# Side-chain swaps in a nanobody against mouse periostin

Target, a FAS1 domain of mouse periostin: DSAKQVIELAGKQQTTFTDLVAQLGLASSLKPDGEYTLLAPVNNAFSDDTLSMDQRLLKLILQNHILKVKVGLSDLYNGQILETIGGKQLRVFVYRTAICIENSCMVRGSKQGRNGAIHIFREII

Starting nanobody: EVQLLESGGGEVQPGGSLRLSCAASGFTVNDNIMSWYRQAPGKQREWVSTILKVDRTKYAESVKGRFTISRDNAKNTLYLQMSSLRAEDTAVYYCAKLEGGTASGWGSESFVDYWGQGTLVTVKP

This is the structural model for those sequences.
């Protein structure tokens, strides 16, 4: 199950993002044979206000952190447009010392497997 | 129909412990923001504790370090473990389910969707 494999790349550390993906039913909506990329904000990006949001709104926000393709670090380039499962188009910005998607920049912790990747971000995108 | 049924109240000596339970029906406790409130005789009802999504917990300053909120998804039940009880903890304790859709409502009665009937805790001098 490719969706489970991608989530498991992140799940050995207790991350707020992966717990929300499970709790909101997003993992079950992904096809077993698909390729996915998770754009996972760090735990501190999830404020108390965010965790008290309406469940439907939070689900929509989280859908915009899952890509329906495998995107490794070497696949990212400046100006690239990435489409999420929620339908939002995200712009990649490559700077001298950082890779950012929209308002949020990548931090350490990227991993990839056969059918997916996870990248860790400073803020919710 | 939504119901919240508190239990576990009673008399204890100062320094003692009690665990309150709130059995829920008509909704899933783990999918919702749940709180405990209390009302001492002659006083306004006050917020005690809230459990947010992914089990992030918040406490009123007067109970921090002494009370622990938790929930059990399999039993659809919210708990409040109270220890080091003091006379000023004497109150009727209420379980509350909060209305979704507000980022700032978790500590306010105005966002409570449903209340339980209350369970009395008496700390004898």

The site comprises a helical stretch around target D19, L20 and Q23 and a helix-and-loop segment from F46 to L58. At the start, binder CDR2 residues L52, K53 and V54 surround target L51, while binder R56 and K58 form salt bridges with target D48. Binder I33 in CDR1 rests on target S52, and binder A103 in CDR3 on target D49. Numbering is sequential along each chain and follows no antibody scheme.

All structures and binding effects are computed rather than measured, and may be mistaken.

## Step 1: K53→Y and G101→V

K53→Y with G101→V yields a predicted tighter binder, which becomes the running best. Like lysine, Y53 contacts target L51 and Q55 and hydrogen-bonds to the M53 backbone. It adds packing against target S52 and L58 and bonds to the backbones of L51 and Q55. Binder G101 only grazes target M53 and D54, whereas V101 pairs its backbone with that of target S52. The binder D31 backbone also gains a bond to target Q55. A ring plausibly suits this leucine-rich surface, but neither swap is tested alone.

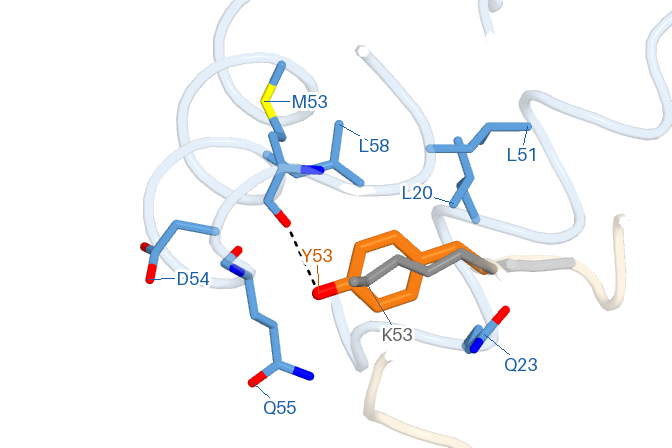
K53→Y, with the old side chain gray, the new one orange, and target residues including L51, M53, Q55 and L58 blue. Throughout, dashed lines are the polar contacts of just the one model drawn; the text goes by what most predictions agree on, which may be fewer bonds.

## Step 2: I33→W, Y53→S and K58→Y

In silico, I33→W, Y53→S and K58→Y should lower affinity sharply, and they are discarded. The variant cannot be placed reliably, so its contacts are unknown. Possible causes are crowding at target S52, removal of the ring from target L51 and L58, and loss of a charge partner for target D48.

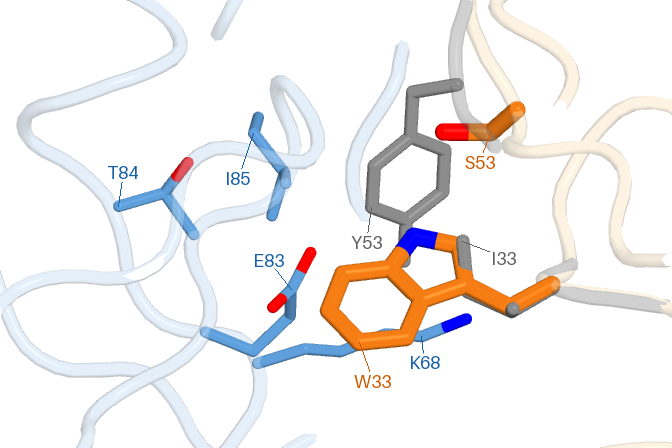
Y53→S and I33→W with target K68, E83, T84 and I85, the old binder superposed on the new pose.

## Step 3: N30→S

Predicted affinity after N30→S is essentially unaltered, and the running best keeps N30. Both residues hydrogen-bond to target Q23 through their backbone, which probably explains why the side chain matters little.

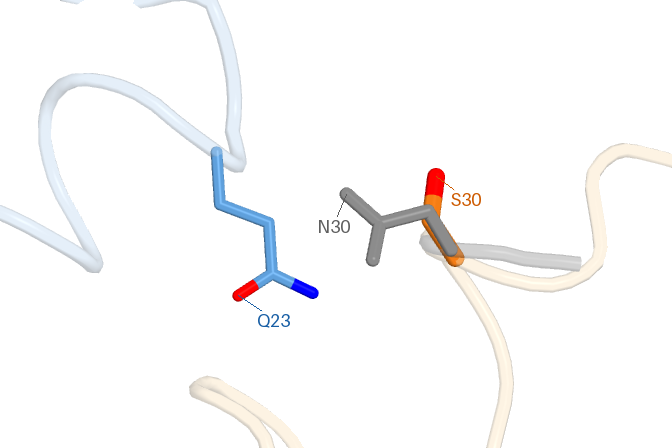
N30→S beside target Q23.

## Step 4: T102→K

T102→K, applied to this binder, is modelled to tighten binding and is carried forward. The CDR3 threonine has no persistent target contact, while lysine lies against target D49. A long, positive side chain may suit this acidic edge, although no salt bridge appears.

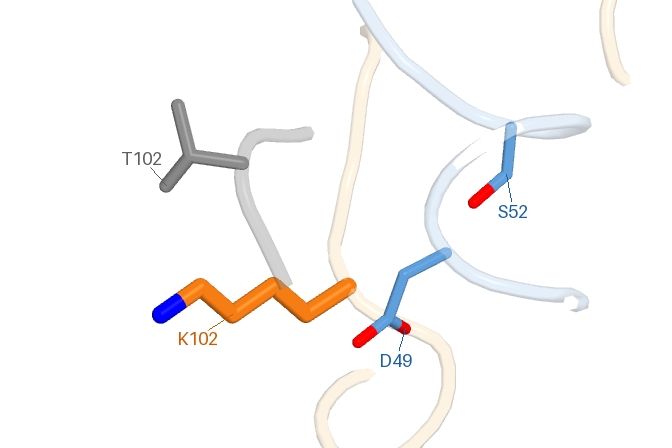
T102→K with target D49 and S52, the old binder superposed on the new pose.

## Step 5: D31→S, N32→Y and A103→S

By computation, D31→S, N32→Y and A103→S should raise affinity, and all join the running best. S103 retains the backbone hydrogen bond that alanine now makes to target D49 and adds one from its hydroxyl. In CDR1, S31 preserves the backbone bond to target Q55, and Y32 brushes that residue where asparagine has no stable contact. Binder Y53 gains packing against target L24, and binder W106 against target D48 and S52. The hydroxyl and the removal of a negative charge may both help, but their effects cannot be separated.

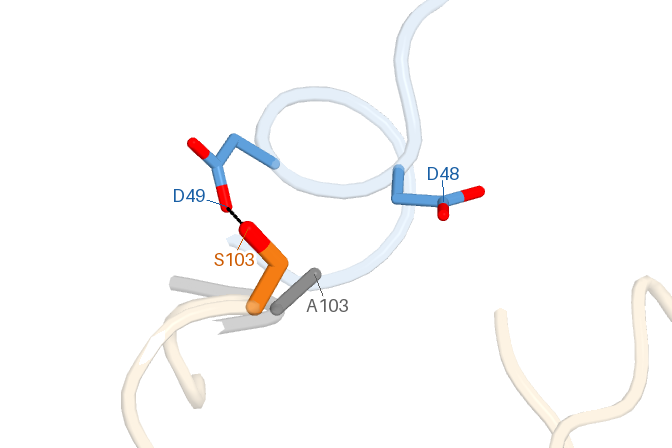
A103→S beside target D48 and D49.

## Step 6: F111→Y

Expected affinity with F111→Y is slightly improved, so the swap is kept. Neither ring at this CDR3 position touches the target consistently, and the contacts do not explain the gain.

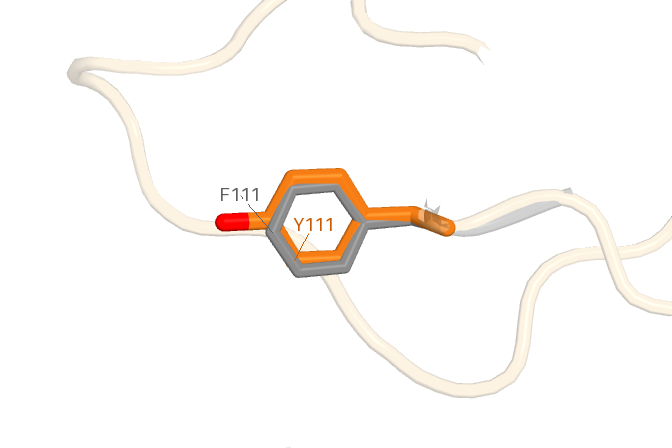
F111→Y, with no target residue near enough to draw.

## Step 7: K102→N

K102→N yields a predicted looser binder, and lysine stays. In this comparison both residues only skim target D49 and S52. Binder W106 loses its packing against target D48, while binder Y32 settles against target Q55. Since lysine outperforms both threonine and asparagine, attraction to the nearby aspartates is a reasonable inference.

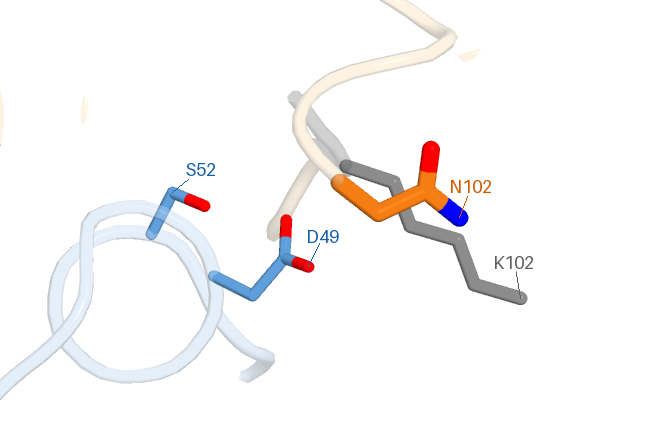
K102→N beside target D49 and S52.

## Step 8: V101→E

In silico, V101→E should lower affinity greatly, and it is not retained. Valine's backbone hydrogen bonds to target S52 disappear, leaving glutamate in glancing contact with target M53, D54 and L57. Despite some new packing elsewhere, binder L52 loses target S52, and binder Y53 loses target L24 and its bond to the Q55 backbone. Repulsion from target D54 may displace the loop.

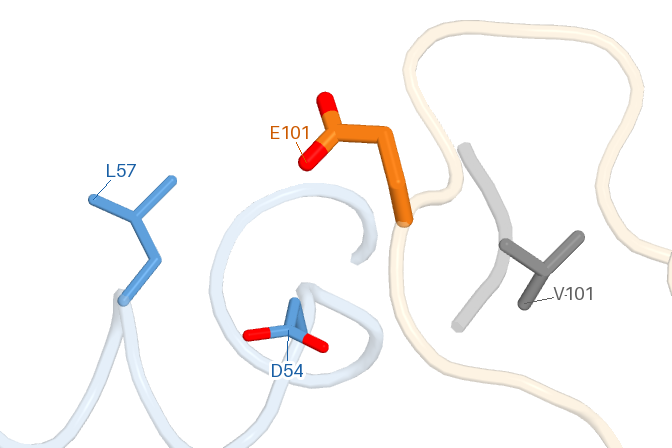
V101→E with target D54 and L57, the old binder superposed on the new pose.

## Step 9: L52→Y and G100→P

Predicted affinity for L52→Y with G100→P is severely compromised, and the running best stands. Binder L52 normally fits against target D48, L51 and S52, while G100 lightly touches target S52 through D54. No dependable pose emerges for the variant. Tyrosine may be too bulky, or proline may distort CDR3 beside the bonded backbone of V101.

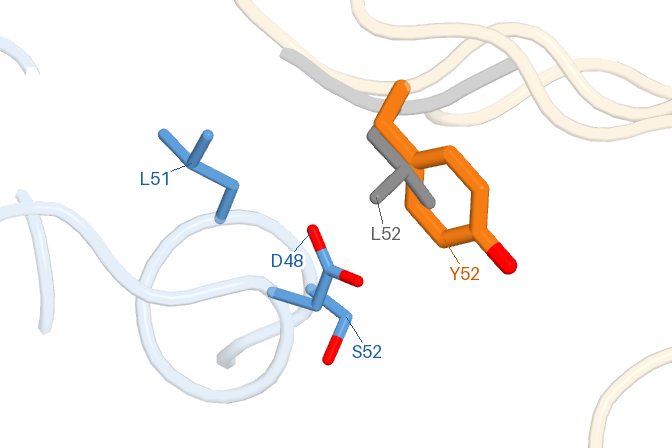
L52→Y beside target D48, L51 and S52.

## Step 10: L52→F and V101→Y

L52→F with V101→Y yields a much looser binder in the model, and both are dropped. Of leucine's partners, F52 keeps target S52 but loses D48 and L51. Y101 still pairs with the target S52 backbone and now packs there, but lacks valine's backbone bond to the serine side chain. Binder Y53 loses its bonds to the target L51 and M53 backbones, suggesting that the added bulk unseats CDR2.

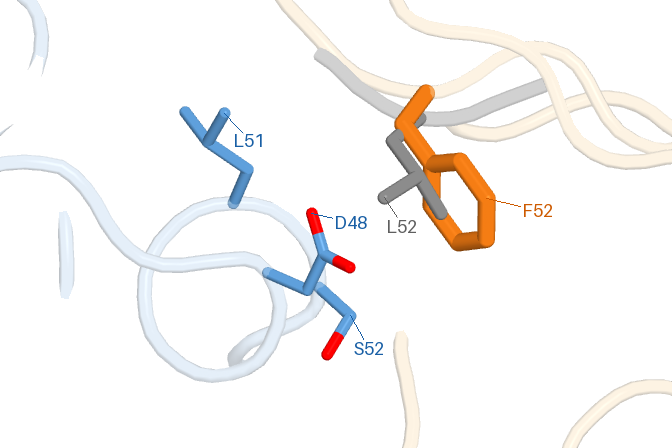
L52→F beside target D48, L51 and S52.

## Step 11: L52→I and Y53→T

By computation, L52→I and Y53→T should reduce affinity steeply, and neither is adopted. I52 holds target D48 and S52 but loses L51. T53 still reaches target L20, L51 and Q55, but gives up tyrosine's packing against Q23, L24, S52 and L58. Binder N30 and S31 lose their backbone bonds to the target. New links from binder E99 to target Q55 and target R56 apparently do not compensate. Threonine seems too short to span the patch, though isoleucine's different branching may also contribute.

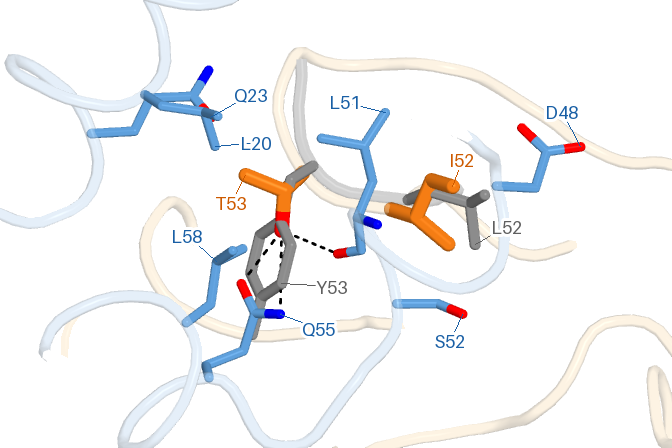
Y53→T and L52→I among target L20, Q23, D48, L51, S52, Q55 and L58.

## Step 12: L52→W

Expected affinity for L52→W is heavily compromised, so leucine remains. Its packing against target D48, L51 and S52 gives way to a complex too uncertain to interpret. This swap isolates position 52 and, in line with the earlier variants, suggests a space fitted to leucine's size and shape.

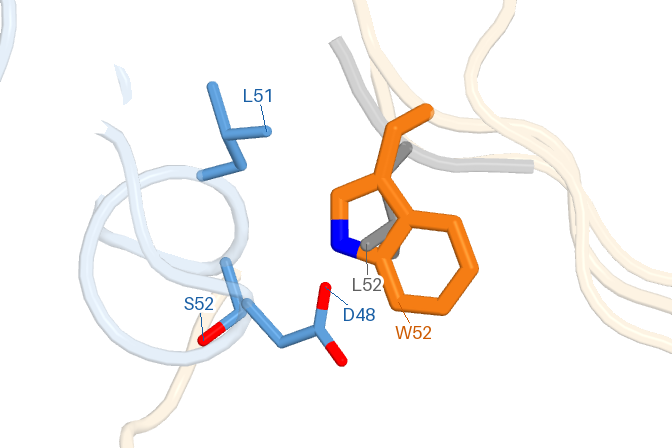
L52→W beside target D48, L51 and S52.

## Step 13: I33→S and E99→N

I33→S and E99→N together yield a predicted weaker binder and are set aside. Isoleucine sits against target S52, whereas serine only grazes L51 and S52. N99 removes a like-charge approach to target D54 but makes no lasting contact. Binder Y53 trades packing on target L24 for Q55. Lost packing at position 33 may outweigh any electrostatic relief, but the swaps are not separated.

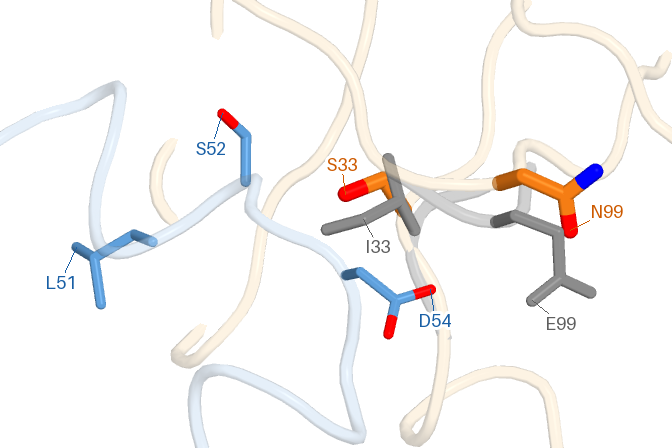
I33→S and E99→N with target L51, S52 and D54.

## Step 14: D55→N and G105→N

In silico, D55→N and G105→N should raise affinity, and both enter the running best. Neither binder position contacts the target steadily, before or after. Binder Y32 and Y53 gain packing against target Q55, while binder K58 loses packing against target D48 but keeps its salt bridge. The effect appears indirect, perhaps through loop shape or reduced negative charge near an acidic site.

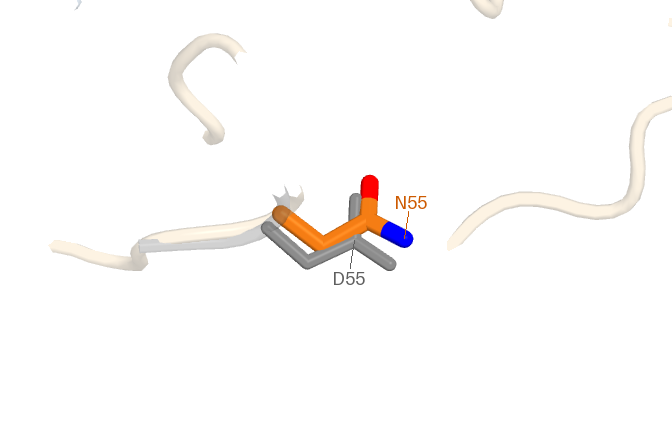
D55→N, with no target residue near enough to draw.

## Step 15: K102→Y and S103→R

Modelled affinity for K102→Y with S103→R is compromised, and the running best is unchanged. Y102 loses lysine's light contact with target D49, and R103 merely brushes that aspartate in place of serine's hydrogen bonds. The binder S104 backbone picks up a bond to target D49, but binder S31 and Y53 lose bonds to the target Q23 and Q55 backbones, respectively. A positive charge at 103 appears not to replace the lysine and serine pair.

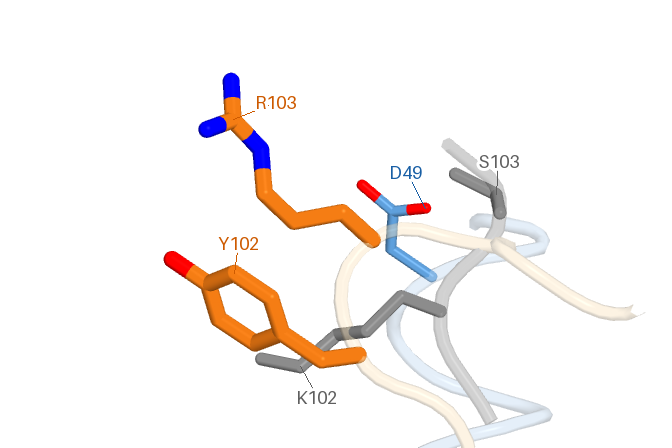
S103→R and K102→Y with target D49, the old binder superposed on the new pose.

## The resulting design

The overall best is the design from step 14, predicted to bind far better than the start. It carries D31→S, N32→Y, K53→Y, D55→N, G101→V, T102→K, A103→S, G105→N and F111→Y.

Final nanobody: EVQLLESGGGEVQPGGSLRLSCAASGFTVNSYIMSWYRQAPGKQREWVSTILYVNRTKYAESVKGRFTISRDNAKNTLYLQMSSLRAEDTAVYYCAKLEGVKSSNWGSESYVDYWGQGTLVTVKP

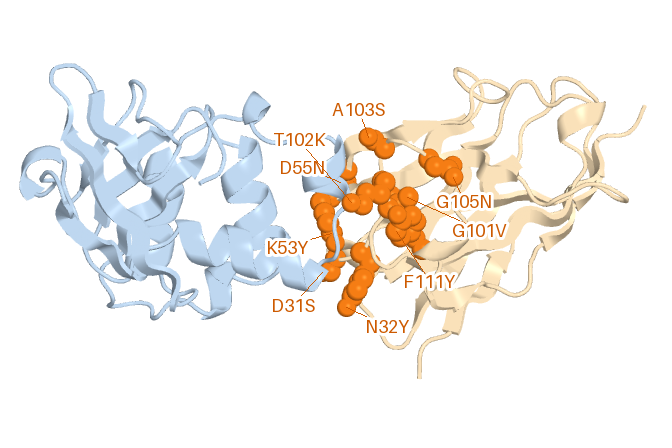
The final complex, with the target pale blue, the binder pale orange, and side chains that differ from the start as orange spheres.

## What this target wants from a binder

The predictions favor a closely fitted CDR2, with leucine at 52 against target L51 and S52. Beside it they favor tyrosine at 53, whose ring spans target L20, L24, L51 and L58 while its hydroxyl bonds to the target backbone. Binder V54 covers the helix around target L20, and binder R56 and K58 pair with target D48, although none of these three is tested alone.

In CDR3, the predictions favor a compact, uncharged valine at 101, with its backbone bonded to target S52. Near target D49, they prefer lysine at 102 and a small hydrogen-bond donor, serine, at 103. Binder I33 and W106 supply further packing around target S52, while S31 and Y32 engage target Q55.

The clearest things to avoid, each tested alone, are tryptophan at binder position 52, glutamate at 101, and replacing the charge at 102 with asparagine. Combined swaps also argue, less directly, against other rings or isoleucine at 52, small polar residues at 33 or 53, and arginine at 103.